# Designing a minibinder for a Streptomyces MarR family regulator

The target is a MarR family winged helix-turn-helix transcriptional regulator from Streptomyces.

Target sequence: MPPCGNALNDRLRERHGIVTSQLEFLRFLRDHPGSRVADPAAEFASGIGVTSKGTERLEKRAWVIRRTNPSDRRSSLLDLTDDGLQLVEAAEATFTETLAELTAGALGGP

Starting binder sequence: MIERVVRRILEAPGFAGFAKRMAREALRIARESREKARRYLRIYLRAYRDSEYMGEEARELLRELEEALR

Co-folded model of the target and the binder:
Amino acid sequence: MPPCGNALNDRLRERHGIVTSQLEFLRFLRDHPGSRVADPAAEFASGIGVTSKGTERLEKRAWVIRRTNPSDRRSSLLDLTDDGLQLVEAAEATFTETLAELTAGALGGP
Amino acid sequence: MIERVVRRILEAPGFAGFAKRMAREALRIARESREKARRYLRIYLRAYRDSEYMGEEARELLRELEEALR
């Protein structure tokens, strides 16, 4: 009788140290290289400050880096590191597999 | 009801890119089983519930959609 919680997030956290929202953010950066903080903030309808703090956490984990924008020194460009890209691909697989299992009810075991 | 939930997600500003992927997949699953599509959406929305990137308007919508999918 596991609690009715976020089994998907539990699996992602256990295997990759992230949750669904972080995965979606990292996927956004993969799909939009060189984004500025305002770009994902607009994508998720979030404040710049909240988005910047979330980005900082991913940066401390070495999954995201900030680069100086040569065209506008007041903003930074965001990119995934090699580790961040590998994380996204592995976590996407875990996400897809786990979601399929939960949707099908296949967690009953043999 | 799945179509209504999907429409609400696609129209919401706080669910743009990733929401489109979730919505497309839910509709694909619904062609085979509406019950599976409902479970898919409920699980996904619940997993996103604690998002640190969610705006207040998106958070309110999420609660409403979770309720509708019970």
């Amino acid at each position: 009788m596991p609690p009715c919680g976020n089994a998907l997030n539990d699996r992602l956290r256990e295997r990759h140290g992230i949750v669904t929202s972080q995965l979606e953010f990292l996927r956004f950066l993969r799909d939009h290289p060189g984004s500025r903080v305002a770009d994902p903030a607009a994508e998720f309808a979030s404040g710049i400050g909240v988005t910047s703090k979330g980005t900082e956490r991913l940066e401390k984990r070495a999954w995201v880096i900030r680069r100086t924008n040569p065209s506008d020194r007041r903003s930074s460009l965001l990119d995934l590191t090699d580790d961040g890209l590998q994380l996204v691909e592995a976590a996407e697989a875990t996400f897809t597999e786990t979601l399929a299992e939960l949707t099908a009810g296949a967690l009953g075991g043999p | 009801m799945i179509e209504r939930v999907v429409r609400r997600i696609l129209e919401a500003p706080g669910f743009a890119g990733f929401a489109k992927r979730m919505a497309r997949e839910a509709l694909r699953i619904a062609r085979e089983s509406r019950e599976k599509a409902r479970r898919y959406l409920r699980i996904y929305l619940r997993a996103y519930r604690d998002s640190e990137y969610m705006g207040e308007e998106a958070r309110e919508l999420l609660r409403e959609l979770e309720e509708a999918l019970r």

All structures and binding effects described here are computed, and none has been measured.

## The loop after helix 3

Does Y53F in the binder damage the predicted interface? No, it likely benefits binding. Removing the hydroxyl costs this loop residue its hydrogen bond to the backbone of target G54, and its own backbone lets go of target S46. The ring stays against the target's S21, Q22, F25 and G54, however, and now also meets F44 and T51. This partly aromatic site seems to suit a nonpolar ring. The mutant becomes the reference, the best design so far, on which the next step builds.

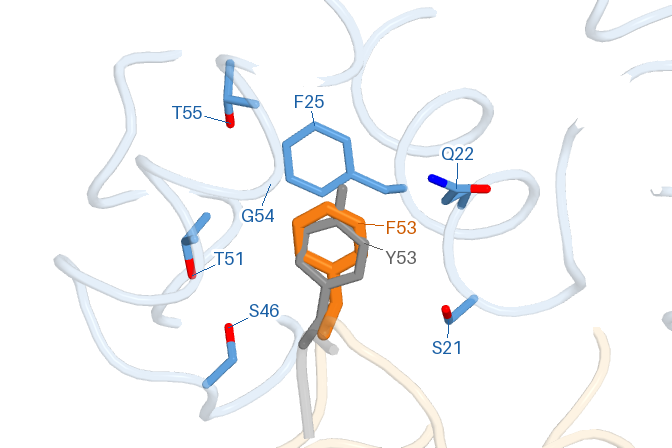
Y53F beside target S21, Q22, F25, T51 and G54, with the old side chain gray, the new one orange and the target's residues blue. Here and below, any dashes link polar atoms that lie close in one sampled model; the text counts only contacts that most of the models share.

## Helices 2 and 3 and their flanking loops

Is the G14E/F18L variant a weaker or stronger partner for the target? Much weaker, the prediction suggests, so the reference stays. F18, in binder helix 2, lies against the target's L23, E24, R27 and F95, whereas leucine here touches only E24 and R27. Binder E14, in the preceding loop, settles against target A45. Lost hydrophobic contact may explain the drop, but either mutation could be responsible.

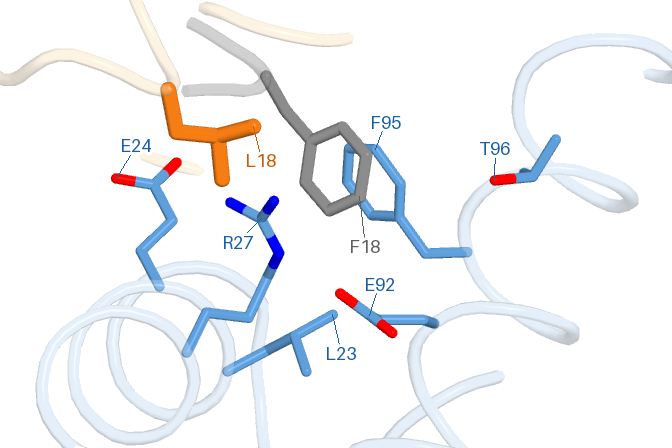
F18L with target L23, E24, R27 and F95.

If we make A47M and E52T, do we lose affinity? Yes, predicted affinity falls sharply, and both are discarded. Methionine in binder helix 3 reaches target L8 and F95. In the following loop, threonine adds a hydrogen bond to target S21 but cannot replace the salt bridge from binder E52 to target R57. Losing that charge pair plausibly outweighs the gains, although the methionine may contribute too.

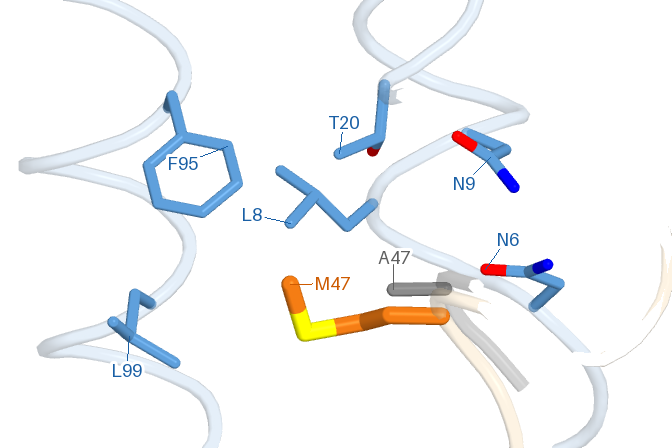
A47M with target L8, N9, T20 and F95.

Should A16K and I43V go into the affinity-maturation round? No; they seem to undermine modelled binding. Binder K16 touches target E43 just as alanine does, without forming a salt bridge. In helix 3, valine meets target L8 and L99 as well as the L102 that isoleucine touches. But the pose shifts, and binder F18 leaves target R27 and F95, so the local gain may come at the expense of helix 2.

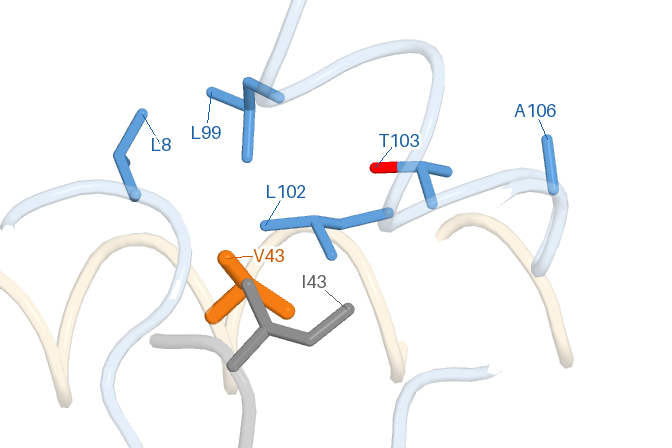
I43V with target L8, L99 and L102.

Do A16G and F18M together harm the interface? No, predicted binding improves, and both enter the reference. Methionine keeps the phenylalanine's contacts with target L23, E24, R27 and F95, while glycine gives up close contact with target E43. New hydrogen bonds join the backbones of binder G14, G17 and G55 to target E43, E24 and F44, respectively. A more pliable loop and side chain may let the backbone settle closer, though neither mutation can be credited alone.

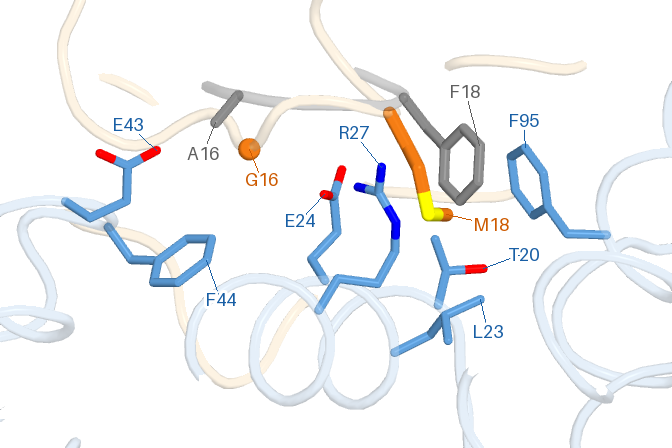
F18M and A16G with target L23, E24, R27, E43 and F95.

Is the P13N/Y48E variant a weaker or stronger partner? Far weaker in the model, and it is set aside. Binder position 13 only grazes the target with either residue. Y48, in helix 3, covers target T20 and E24 and hydrogen-bonds to E24. Glutamate loses those interactions and puts a negative charge beside that acid, making repulsion a likely cause.

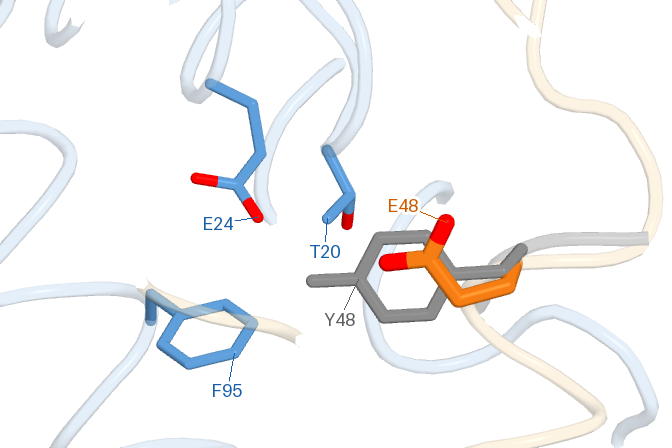
Y48E with target T20, E24 and F95.

Would M22Y with F53L cost us affinity? Yes, computed affinity falls, so the reference is unchanged. Tyrosine in helix 2 preserves the methionine's contacts with target F95 and L99 and adds a hydrogen bond to T96. Leucine at binder position 53 keeps target S21, Q22 and F25 but loses F44, T51 and G54. It probably fills the site less well than the ring does.

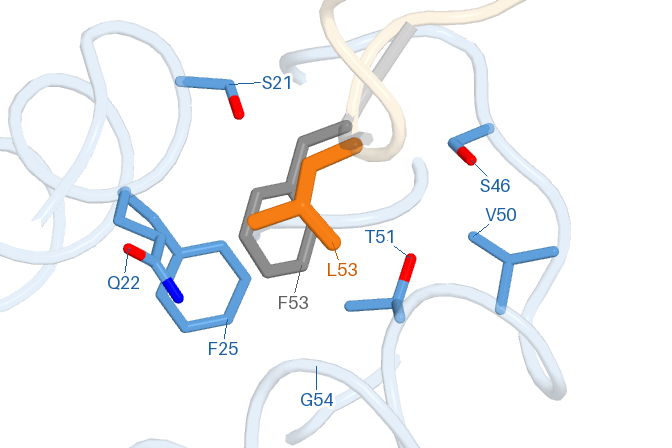
F53L with target S21, Q22, F25, T51 and G54.

Do K20R and A47T belong in the maturation round? Yes; they are predicted to boost binding, and both join the reference. Neither lysine nor arginine at binder position 20 holds a lasting contact with the target. T47 retains the alanine's contact with target L8 and backbone hydrogen bond to N9, and also reaches T20. The backbone of binder F53 gains a bond to target S21. A slightly larger residue at 47 plausibly improves the fit, but this step does not isolate it.

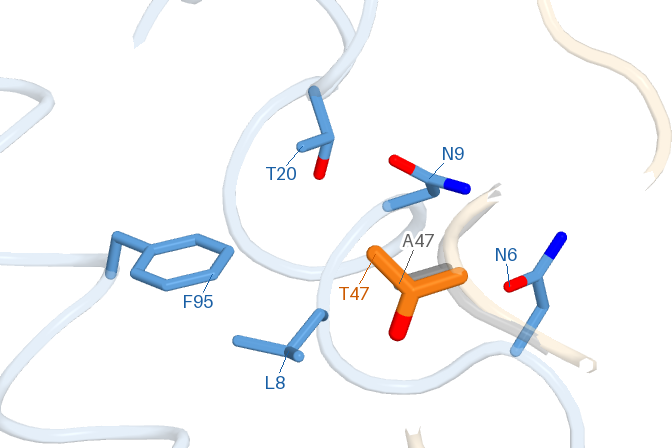
A47T with target L8, N9 and T20.

## Helix 3 and its neighboring contacts

Do K36E and E52P damage the interface? Yes, binding likely suffers badly, and neither is kept. K36, in binder helix 3, rests on target L107 and donates a hydrogen bond to its backbone. Glutamate cannot act as that donor and touches target A106 instead. Proline, lacking both a charge and a backbone NH, loses the E52 salt bridge to target R57 and the bond to target S21. Either loss could matter.

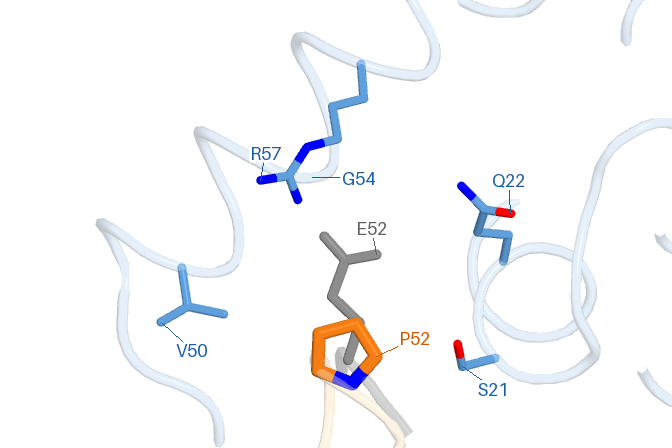
E52P with target S21, V50 and R57.

Is the S51V/E52L variant a weaker or stronger partner? It is predicted to be much weaker and is dropped. Valine makes closer contact with target S21 than serine does, and leucine keeps the backbone bond to that residue, but the salt bridge to target R57 disappears. Threonine, proline and leucine at binder position 52 all accompany large losses. Each comes with another mutation, yet together they suggest that the negative charge matters.

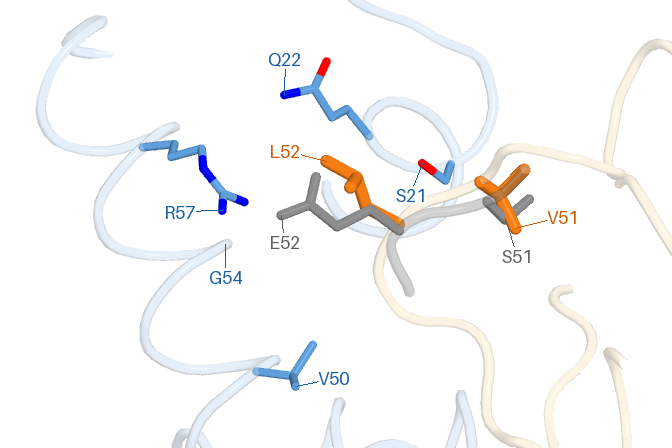
E52L and S51V with target S21, V50 and R57.

If we make R46Y and G55L, does affinity fall? Yes, steeply in the prediction, so the reference stands. Tyrosine in helix 3 keeps the arginine's contact with target G5 and adds C4, but loses the backbone bond to N6. Binder L55 retains the glycine's backbone bonds to target F44 and A45 and leans on A45. Elsewhere, binder M22, Y48 and E52 lose contacts. The added bulk may unsettle the fit, though the local changes offer no clear explanation.

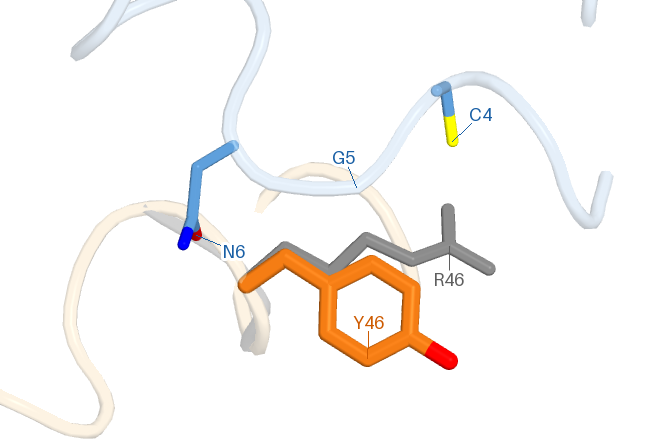
R46Y with target C4, G5 and N6.

Should M18Y and S51D go forward for maturation? No; they seem to undermine computed binding severely. Tyrosine keeps the methionine's contacts and adds target E92, while aspartate moves against target S21. Elsewhere, binder T47 leaves target L8 and binder R39 leaves target A106. The contacts at the mutated positions do not account for so large a loss.

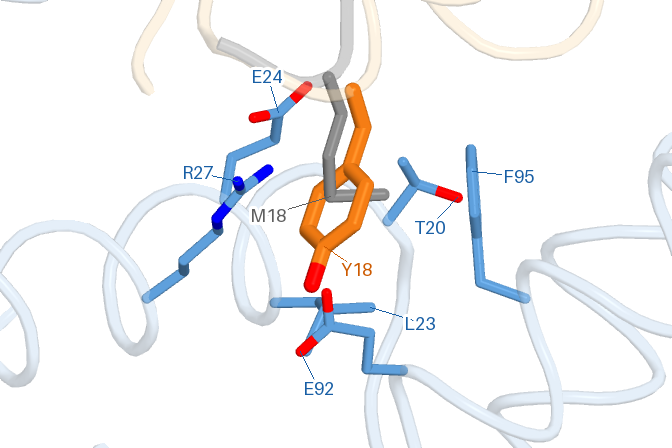
M18Y with target L23, E24, R27, E92 and F95.

Does R46D alone harm the interface? No, predicted binding holds, and without a gain the reference keeps arginine. Aspartate gives up the contact with target G5 and the backbone bond to N6, only brushing N6 and N9. Since even a charge reversal is tolerated, these contacts probably contribute little. That also casts suspicion on G55L in the earlier pair, although tyrosine could carry its own penalty.

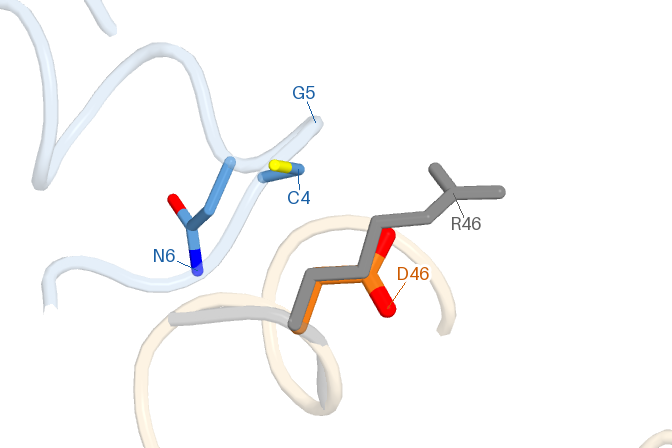
R46D with target C4, G5 and N6.

Is the Y40L variant a weaker or stronger partner? Weaker, the model indicates, so tyrosine stays. Its ring, in binder helix 3, rests on target T103, while leucine only skims L102 and T103. Contacts along helix 2 also rearrange, with binder M22 leaving target F95. The larger side chain may help seat both helices.

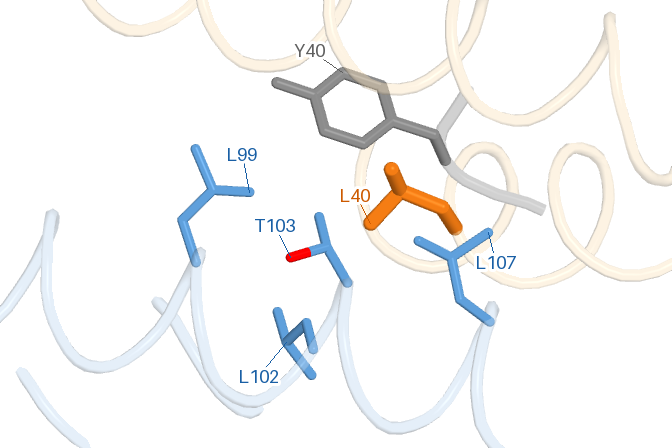
Y40L with target L99, L102 and T103.

## Helix 2 and the loop before it

If we make G17A and R21K, do we lose affinity? No, predicted affinity is about the same, and the reference is retained. Alanine preserves the glycine's backbone bond to target E24. Binder R21 sits near the like-charged target R27, whereas lysine has no persistent partner. Binder F53 meanwhile loses its backbone bond to target S21. The repulsion may be minor, or the effects may cancel.

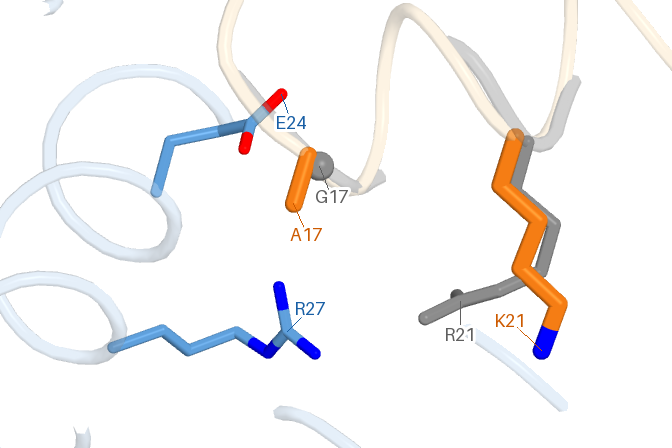
G17A and R21K with target E24 and R27.

Should M18L and A26G enter the maturation round? No; they are expected to weaken binding. Leucine here keeps all the methionine's contacts, and binder position 26 has no lasting target contact with either residue. Farther away, binder E52 and F53 lose their backbone bonds to target S21. The local contacts leave the result unexplained, though glycine could destabilize helix 2, or branched leucine could fit differently.

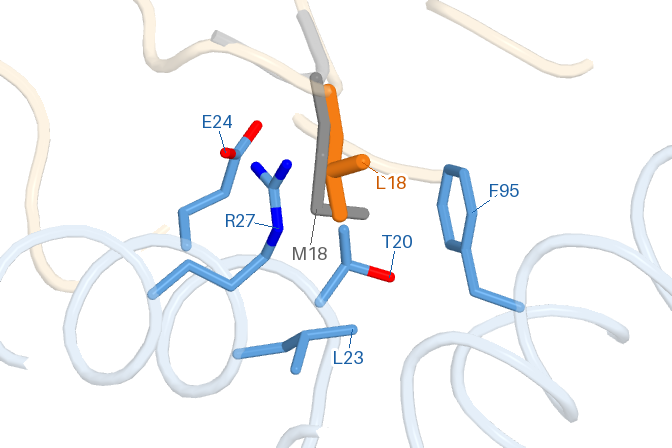
M18L with target L23, E24, R27 and F95.

Do G14V and M18R damage the interface? Yes, predicted binding suffers heavily, and both are rejected. Valine loses the glycine's backbone bond to target E43. Arginine forms a salt bridge with target E24 and touches F44, but leaves L23, R27 and F95. The backbones of binder residues 17 to 19 all release target E24. The new charge pair seems a poor trade for those bonds and the hydrophobic contact.

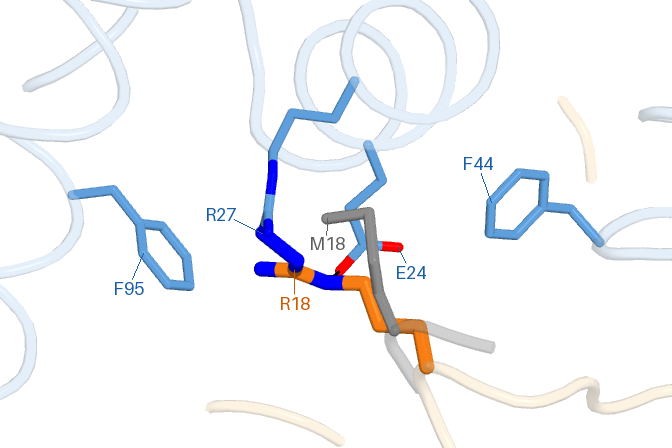
M18R with target E24, R27, F44 and F95, the old binder overlaid on the new pose.

## The whole interface

The best design carries A16G, F18M, K20R, A47T and Y53F. It is predicted to bind far better than the starting binder, and its modelled interface is a confident one.

Final binder sequence: MIERVVRRILEAPGFGGMARRMAREALRIARESREKARRYLRIYLRTYRDSEFMGEEARELLRELEEALR

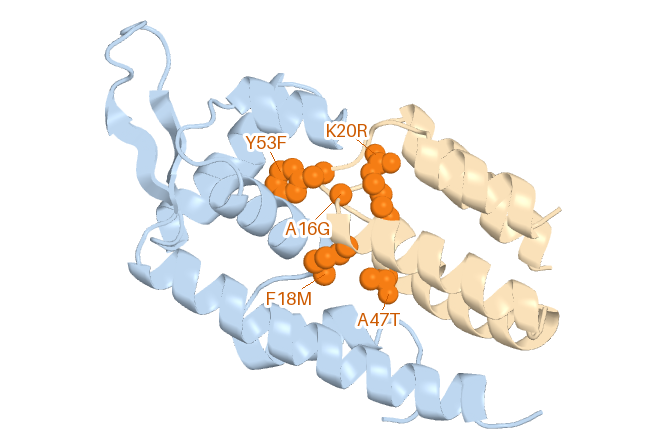
The final complex, with the target pale blue, the binder pale orange and the side chains that differ from the start as orange spheres.

The predictions favor a binder that surrounds target E24 with hydrogen bonds from the backbone of residues 17 to 19 and from Y48. They favor methionine at binder position 18, against target L23 and F95, with glycines at 14 and 16 in the loop before it. In the loop after helix 3, they favor nonpolar F53 against target F25 and F44, acidic E52 opposite target R57, and glycine at 55. Along helix 3, they favor compact T47 by target L8 and T20, aromatic Y40 on target T103, and a hydrogen-bond donor such as K36 at the backbone of target L107. Binder positions 17, 21 and 46 appear to tolerate the substitutions tried.

The predictions argue against an acid at binder position 48, loss of the acid at 52, leucine at 40 or 53, and larger residues at 14 or 55. Most of these preferences come from paired mutations and remain inferences; only those for F53 over tyrosine and Y40 over leucine are isolated. Extra local contacts seem to offer little when they disturb the fit elsewhere.